# Refining a minibinder against a DUF3077 domain-containing protein

The surface this binder covers is almost entirely helical, with leucines and other nonpolar side chains lying among charged and polar ones. It belongs to a DUF3077 domain-containing protein from a Candidatus Competibacteraceae bacterium, and the sequence used may be just one domain of that protein. The binder is a helical miniprotein of 85 residues.

Target sequence: MTDHSNSNPGRKPVAEMPLPPTQEPGCGDLHQARITLEHELGLAQHASRSAVDILQQALYLMQQIESGNKPTKLLSTVADHIRSALALLDNEVTRD

Starting binder: MSRKIRRFKEIIKAISSVLIPELDALIPEYQKPESGDKESGGESEGANEKPKKKPISRLEKIFETAISMLRYYQKFLKEERREAR

Folding the sequences together gives this model.
Amino acid sequence: MTDHSNSNPGRKPVAEMPLPPTQEPGCGDLHQARITLEHELGLAQHASRSAVDILQQALYLMQQIESGNKPTKLLSTVADHIRSALALLDNEVTRD
Amino acid sequence: MSRKIRRFKEIIKAISSVLIPELDALIPEYQKPESGDKESGGESEGANEKPKKKPISRLEKIFETAISMLRYYQKFLKEERREAR
């Protein structure tokens, strides 16, 4: 947890938007909007990563079922995995 | 919000419209009684049908496409998040 200025080579000052005070009543509002956006994008990133992990598990199970290494009854588990992944992604789609 | 995010969402929705119905149609065919008529002899008799030729291979390709698109989406979100910081 780093709260300031420790940004070594990984940070670009350009990512900050030090908007000159042109017409906004306060630069703090733009800063808060950017923080909120970064947070929302982080939530979407976590949801998308969880969805990919779930879909990869589903793909693995289907491959194992095709090879005969796992029973075909697991296809319903594959379907549940797919539905869970799509539900996570649908949450992000409706988040706007 | 960029139009790229909306296009990704539309693409993912289209893929799910194919994946879910195909899997729902496939599951009952595979869940016929696996303790079927002839348990000896193994899967060649117990399977009786070889639905694995078309439906499973097609689902795997749809899966791989969906995963690739989600990875593009993740990469896009990572860049947007990095720029928002």

All structures and outcomes here come from a prediction model and its interface score, with nothing measured in an assay. Each variant is built on the best design so far, the incumbent, and compared with it. The first incumbent is the starting binder, which the model cannot place reliably on the target.

## 1. Leu23Glu/Gln31Met

Leu23Glu/Gln31Met leaves computed binding about where it was. Both replacements are in binder helix 1, where one exchanges a nonpolar side chain for an acid and the other an amide for a flexible thioether. The placement remains uncertain, so there are no dependable contacts to interpret, and the starting binder stays.

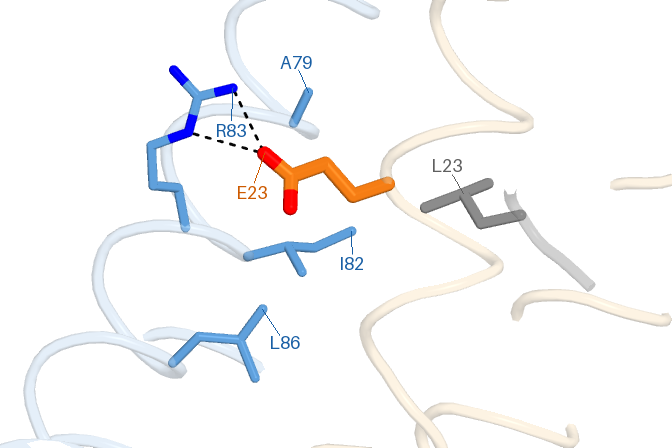
Leu23Glu near target Ala79, Ile82, Arg83 and Leu86, with the old binder laid onto the new pose; in close-ups the old side chain is gray, the new one orange and target residues blue. Only one of the repeated predictions is pictured each time, with dashes for its possible hydrogen bonds; some don't hold up in repeat predictions, and the text doesn't count them.

## 2. Lys9Tyr/Ala84Gly

Lys9Tyr/Ala84Gly scores below the incumbent. Binder helix 1 loses a positive charge, while helix 3 receives a glycine, which generally makes helices less stable. Either could matter, but without a trustworthy pose the cause stays open.

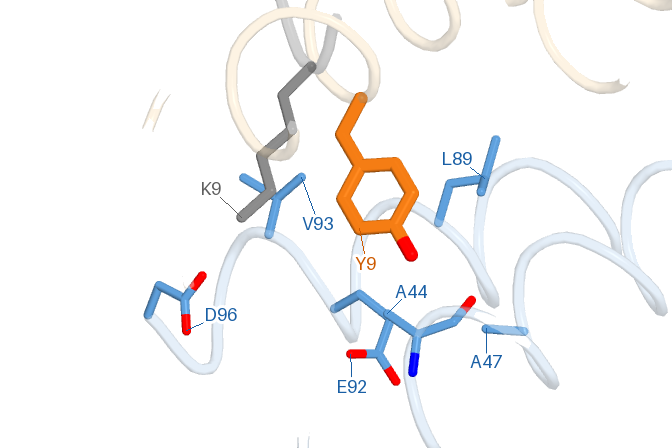
Lys9Tyr with target Ala44, Ala47, Leu89, Glu92, Val93 and Asp96.

## 3. Arg85Gln

Arg85Gln makes no appreciable difference to the prediction. It neutralizes the side chain of the binder's last residue, just beyond helix 3. The model still cannot settle on a pose, and the replacement is dropped.

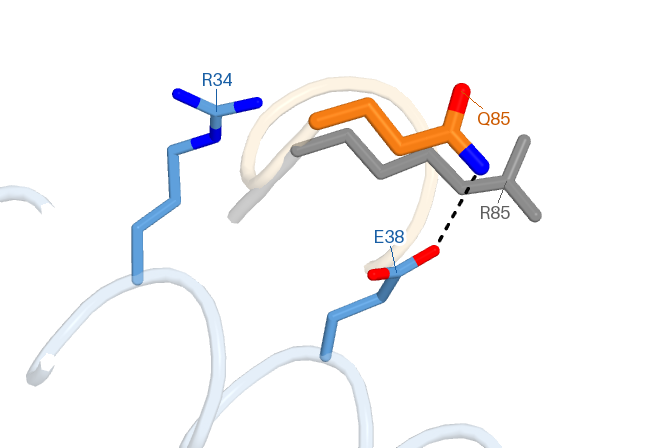
Arg85Gln with target Arg34 and Glu38.

## 4. Ile27Phe/Glu80Gln

With Ile27Phe/Glu80Gln, the score is essentially level. An aromatic ring enters binder helix 1 and an acid leaves helix 3, but the complex is no better defined. The incumbent stands.

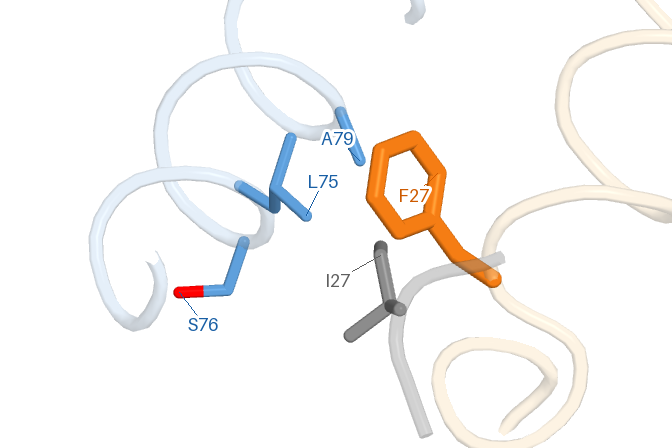
Ile27Phe with target Leu75, Ser76 and Ala79.

## 5. Gln31His/Glu83Arg

Gln31His/Glu83Arg is computed to be about neutral. The binder gains an imidazole in helix 1 and reverses a charge near the end of helix 3. Its position on the target is still unresolved, and neither replacement is kept.

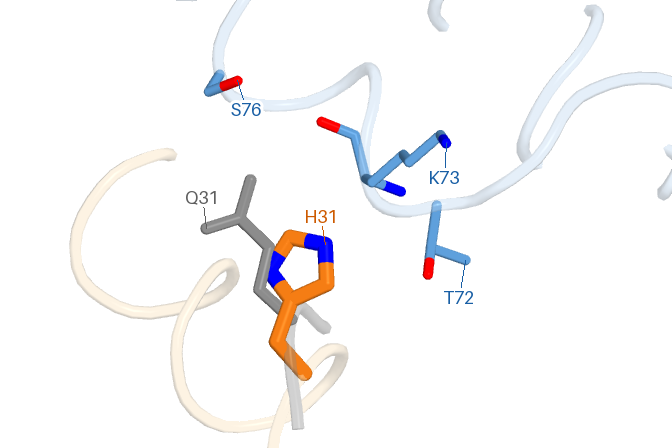
Gln31His with target Thr72, Lys73 and Ser76.

## 6. Phe63Leu

Phe63Leu brings a large predicted gain. A reliable pose now appears, in which the new leucine on binder helix 3 rests against target Leu55, Ala58 and Leu59.

Both side chains are hydrophobic, so shape is the likely difference. A smaller, branched leucine may nestle into this aliphatic patch where a rigid ring would hold the helices apart. That is an inference, since the phenylalanine has no dependable contacts for comparison. This variant becomes the incumbent.

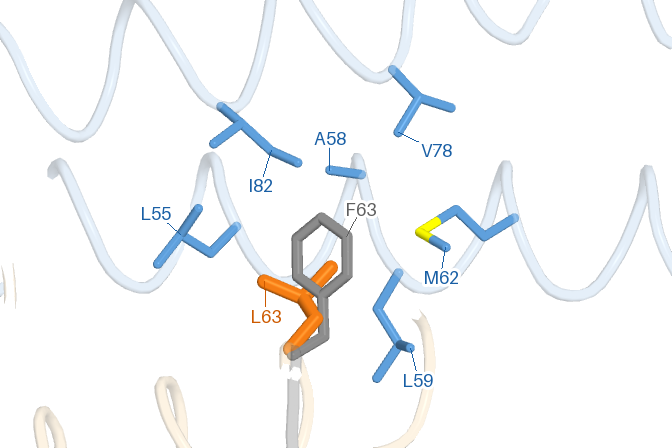
Phe63Leu with target Leu55, Ala58, Leu59, Met62, Val78 and Ile82.

## 7. Arg81Lys

Computed binding goes down with Arg81Lys. Near the end of binder helix 3, the arginine lies along target Glu38, Leu41 and Gly42, forming a salt bridge to Glu38 and a hydrogen bond to Gln45. Lysine keeps only the Leu41 contact.

Positive charge alone seems insufficient, perhaps because arginine's broad guanidinium group can serve two polar partners at once. Elsewhere, binder Lys9 gains a salt bridge to target Asp96, while binder Leu63 loses target Leu55.

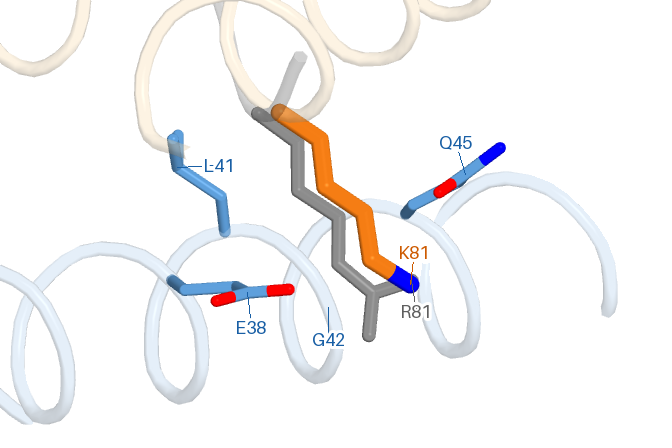
Arg81Lys with target Glu38, Leu41, Gly42 and Gln45.

## 8. Arg81Ala

Arg81Ala is inferior by the score. A methyl group only grazes target Leu41 and Gln45 and can make neither of arginine's polar bonds. Binder Ala84 also loses target Leu37, suggesting that this end of the helix sits less snugly, although binder Leu19 picks up target Leu86.

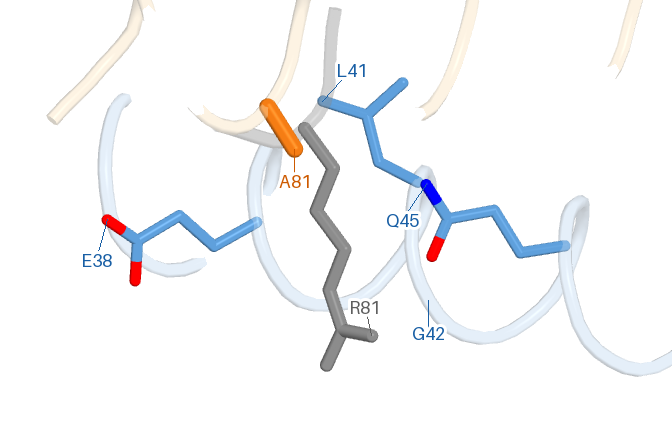
Arg81Ala with target Glu38, Leu41, Gly42 and Gln45.

## 9. Arg81Asn

Arg81Asn is a predicted loss. Asparagine can form hydrogen bonds, but it is short and uncharged and makes only glancing contact with target Glu38, Leu41 and Gln45. Binder Ala84 parts from target Leu37 and Glu38.

Together, the three replacements suggest that this site rewards arginine's combination of reach, charge and hydrogen bonding. The binder keeps Arg81.

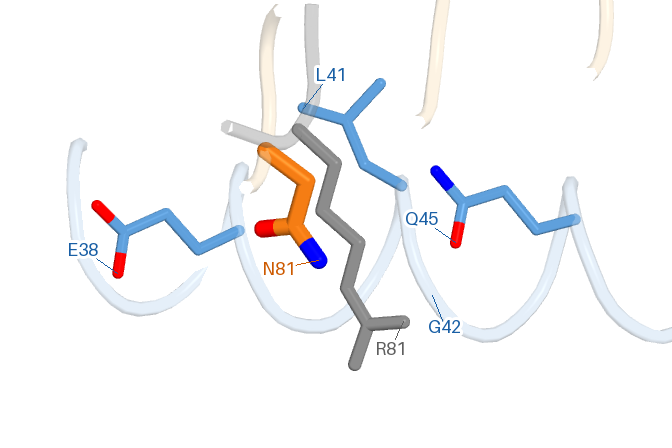
Arg81Asn with target Glu38, Leu41, Gly42 and Gln45.

## 10. Ser57Pro/Glu60Ile/Tyr73Phe

Ser57Pro/Glu60Ile/Tyr73Phe scores above the incumbent. All three replacements lie in binder helix 3. The old Glu60 touches target Leu59, Met62 and Gln63 but holds its negative charge close to target Glu66. Isoleucine keeps those contacts, removes the like charge and packs against Glu66 as well.

Binder Pro57 gives up serine's hydrogen bond to that same glutamate, and neither ring at binder position 73 touches the target consistently. Helix 1 also rearranges its contacts, with binder Leu19 gaining target Leu86 and binder Asp24 losing its salt bridge to target Arg83.

Relief of repulsion is a plausible explanation, but no replacement is tested alone. All three pass into the new incumbent.

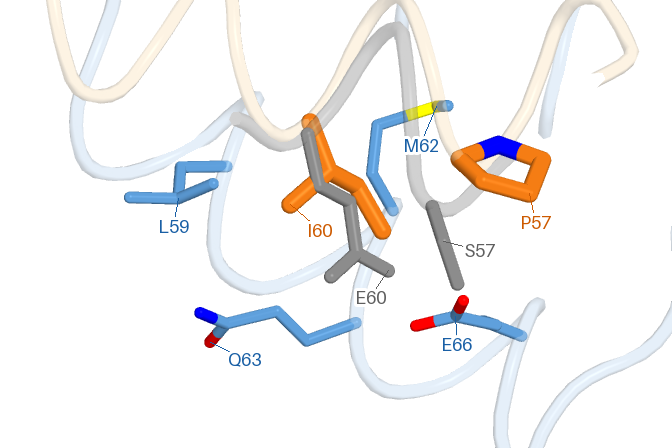
Glu60Ile and Ser57Pro with target Leu59, Met62, Gln63 and Glu66.

## 11. Leu59Ile/Glu83Asn

The pair Leu59Ile/Glu83Asn is computed to be unfavorable. In binder helix 3, Leu59 reaches target Met62 and Ile82, whereas isoleucine, which branches closer to the backbone, reaches only Met62. Binder Asn83 loses the glutamate's faint contact with target Arg34.

Binder Ile5, Phe8 and Leu19 each lose a contact too, though the salt bridge from binder Asp24 returns. The decline cannot be assigned to either replacement, and the variant is set aside.

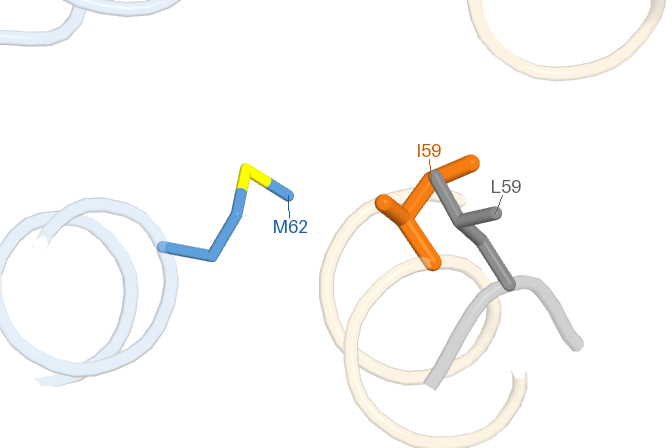
Leu59Ile beside target Met62, with the old binder laid onto the new pose.

## 12. Leu23Phe/Gln74Asn

Leu23Phe/Gln74Asn lowers computed binding. On binder helix 1, Leu23 meets target Ala79, Ile82 and Arg83. The ring keeps the first two and exchanges Arg83 for Met62 and Val78, while binder Leu19 loses target Leu86.

On helix 3, the shorter Asn74 retains a hydrogen bond to target Ser48 but loses glutamine's bond to that residue's backbone and its contact with target Arg49. Either change could be costly, and neither is kept.

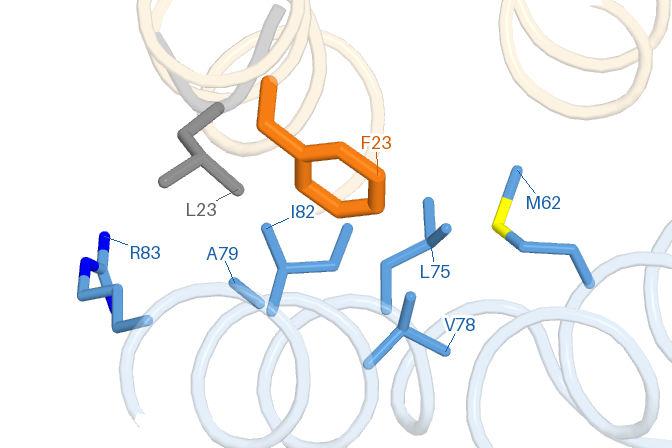
Leu23Phe with target Met62, Leu75, Val78, Ala79, Ile82 and Arg83.

## 13. Leu23Phe/Ala84Leu

Leu23Phe/Ala84Leu falls far below the incumbent by the score. The ring takes up the same contacts as in the previous variant, and binder Phe8 loses target Ala44 and Ser48.

At the end of binder helix 3, Leu84 does what alanine does, touching target Leu37 and Glu38 and making a backbone hydrogen bond to target Arg34. Its extra bulk finds no new partner, but these contacts do not explain so large a drop.

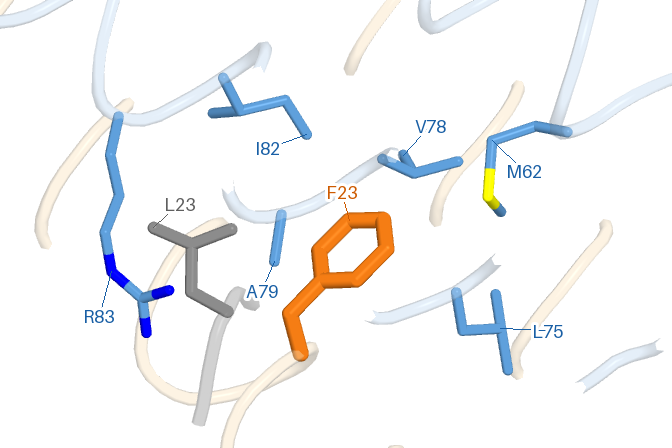
Leu23Phe amid target Met62, Leu75, Val78, Ala79, Ile82 and Arg83.

## 14. Tyr30His/Ile56Thr/Lys78Gln

A large predicted loss follows Tyr30His/Ile56Thr/Lys78Gln. Tyr30 on binder helix 1 covers target Leu75 and Ser76, while Ile56 on helix 3 meets target Met62, Glu66 and Leu75. Their smaller, more polar successors make no lasting contact. Binder position 78, also in helix 3, only brushes target Gln45 in either form.

Stripping nonpolar cover from around target Leu75 is a likely cause, though the individual shares are unknown. The incumbent stays.

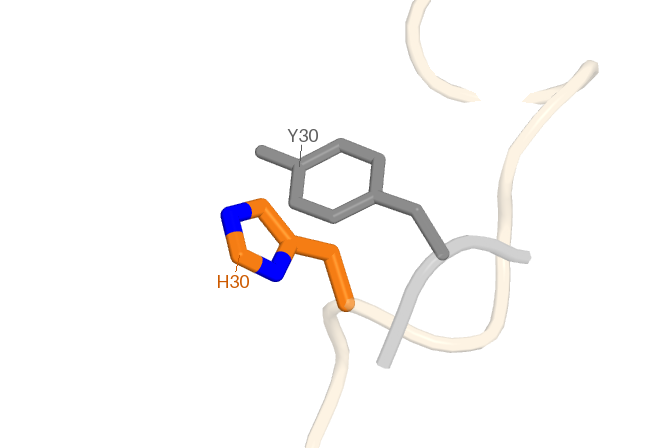
Tyr30His with the old binder laid onto the new pose and no target residue close enough to draw.

## 15. Glu64Met/Ile67Arg

Computed binding drops sharply with Glu64Met/Ile67Arg. Both sites are in binder helix 3. Methionine touches target Leu59 just as glutamate does, but arginine keeps only target Gln56 from isoleucine's contacts with Leu55, Gln56 and Leu59.

The pose shifts, and binder Leu63 loses target Ala58. A long, charged side chain probably suits this leucine patch poorly, although the pairing leaves that unproven. Both replacements are discarded.

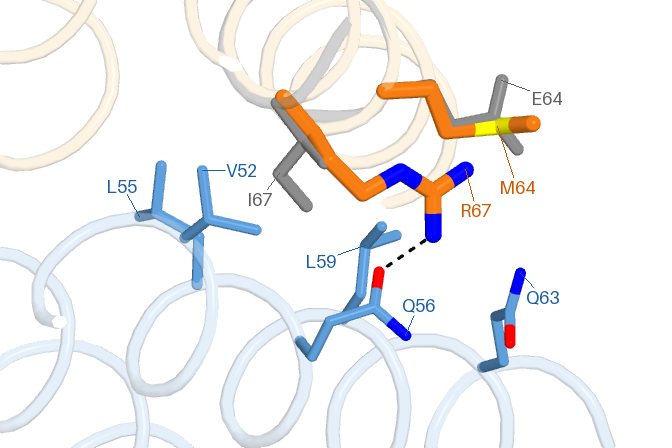
Ile67Arg and Glu64Met with target Val52, Leu55, Gln56, Leu59 and Gln63.

## 16. Met1Phe/Ile20Tyr/Gln74Thr

Met1Phe/Ile20Tyr/Gln74Thr scores about level with the incumbent. At the binder's N terminus, Phe1 firms up a marginal contact with target Leu37. Tyr20 in helix 1 does likewise with target Leu86 and adds a hydrogen bond to target Asp90.

Thr74 in helix 3 keeps only a hydrogen bond to target Ser48, and binder Ala84 loses its backbone bond to target Arg34. The gains and losses may cancel, or may all matter little. The incumbent is unchanged.

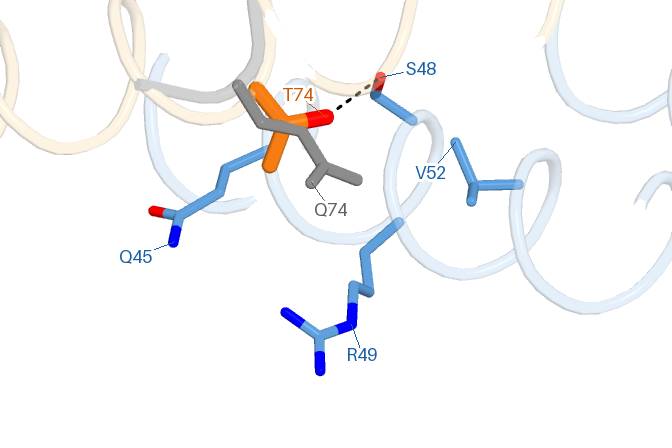
Gln74Thr with target Gln45, Ser48, Arg49 and Val52.

## 17. Leu23Phe

On its own, Leu23Phe is computed to be unfavorable. The ring again reaches target Met62 and Val78 at the expense of Arg83. Along binder helix 1, Phe8 loses target Ala44 and Glu92 and Leu19 loses target Leu86, while Ile20 and Tyr30 gain contacts.

A bulkier side chain can thus touch more of the target and still fare worse, possibly by disturbing how its helix sits. The steeper fall in variant 13 now suggests an additional cost from Ala84Leu. The binder keeps Leu23.

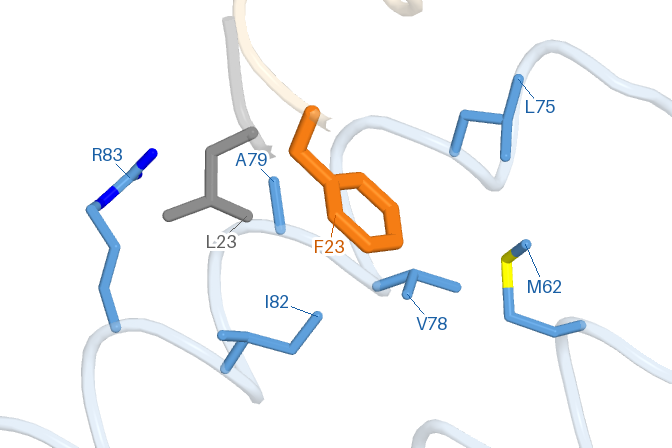
The single replacement Leu23Phe with target Met62, Leu75, Val78, Ala79, Ile82 and Arg83.

## 18. Phe8Leu/Leu59Ile

Computed binding goes up with Phe8Leu/Leu59Ile. Early in binder helix 1, Phe8 spans target Ala44, Ser48 and Glu92, whereas leucine settles against Leu89, Glu92 and Val93. Its neighbors follow: binder Ile5 moves from target Leu41 to Val93 and Asp96, and binder Ile12 gains target Leu86.

The smaller side chain may let helix 1 lie more closely along the target's C-terminal helix. On helix 3, Ile59 again keeps target Met62 and loses Ile82, as it did in the unfavorable variant 11. This points toward Phe8Leu, but neither replacement is isolated. Both enter the new incumbent.

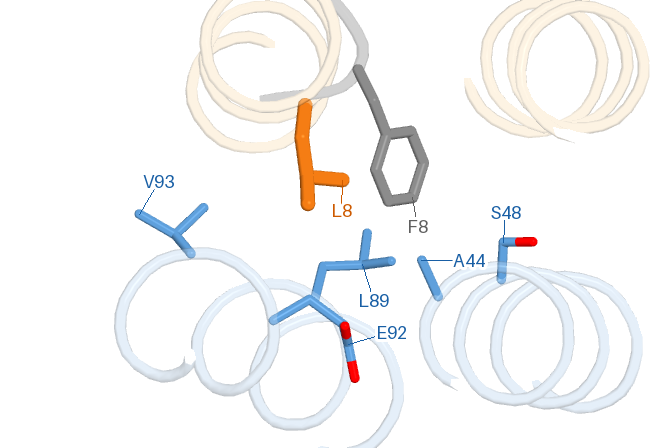
Phe8Leu with target Ala44, Ser48, Leu89, Glu92 and Val93.

## 19. Leu63Phe/Gln74Phe

Leu63Phe/Gln74Phe is markedly inferior by the score. In the incumbent's helix 3, Leu63 fits against target Leu55, Ala58 and Leu59, while Gln74 only skims target Ser48, Arg49 and Val52. With both rings present, the model can no longer place the binder reliably.

Phenylalanine at 63 is the natural suspect, given variant 6, though the ring at 74 may contribute. The variant is rejected.

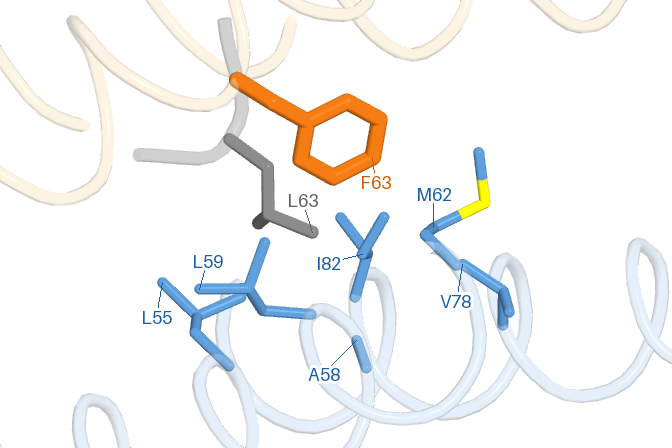
Leu63Phe, laid onto the earlier design's pose, with target Leu55, Ala58, Leu59, Met62, Val78 and Ile82.

## The resulting design

The best design is variant 18, which carries Phe8Leu/Ser57Pro/Leu59Ile/Glu60Ile/Phe63Leu/Tyr73Phe. It scores far above the starting binder and has a well-defined predicted interface.

Final binder: MSRKIRRLKEIIKAISSVLIPELDALIPEYQKPESGDKESGGESEGANEKPKKKPIPRIIKILETAISMLRYFQKFLKEERREAR

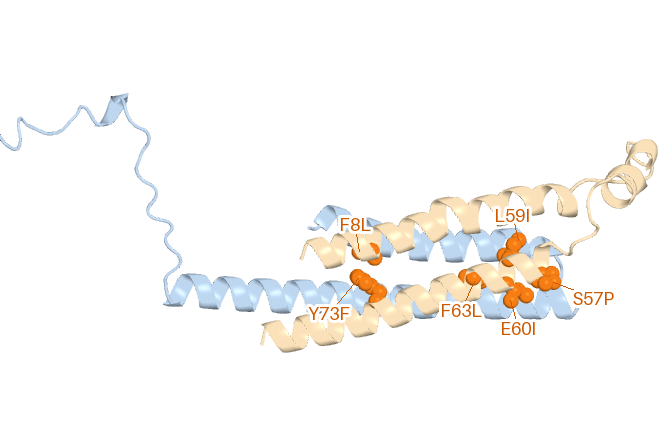
The final complex, with the target pale blue, the binder pale orange and side chains that differ from the start as orange spheres.

## What this target wants from a binder

The predictions favor two helices presenting mostly medium-sized aliphatic side chains. On binder helix 3, the clearest preference is leucine at 63, against target Leu55, Ala58 and Leu59. Binder Ile56, Ile60 and Ile67 extend this nonpolar face toward target Met62 and along Leu55 and Leu59, although their evidence comes from combined replacements. Farther along, arginine is favored at binder position 81, where it engages target Glu38 and Gln45, and a small alanine appears to suit 84.

On binder helix 1, the predictions favor leucine at 23, facing target Leu75, Val78 and Ala79, and probably at 8, facing target Leu89 and Val93. Binder Ile12 covers target Leu86, and Tyr30 covers target Thr72 and Leu75. Salt bridges from binder Lys4 to target Asp96 and from binder Asp24 to target Arg83 also appear in the model, but are not tested directly.

The predictions argue against phenylalanine at binder positions 23 and 63, and against lysine, alanine or asparagine at 81. More tentatively, they discourage an acid at binder position 60 beside target Glu66, a charge at 67, and smaller polar residues at 30 and 56.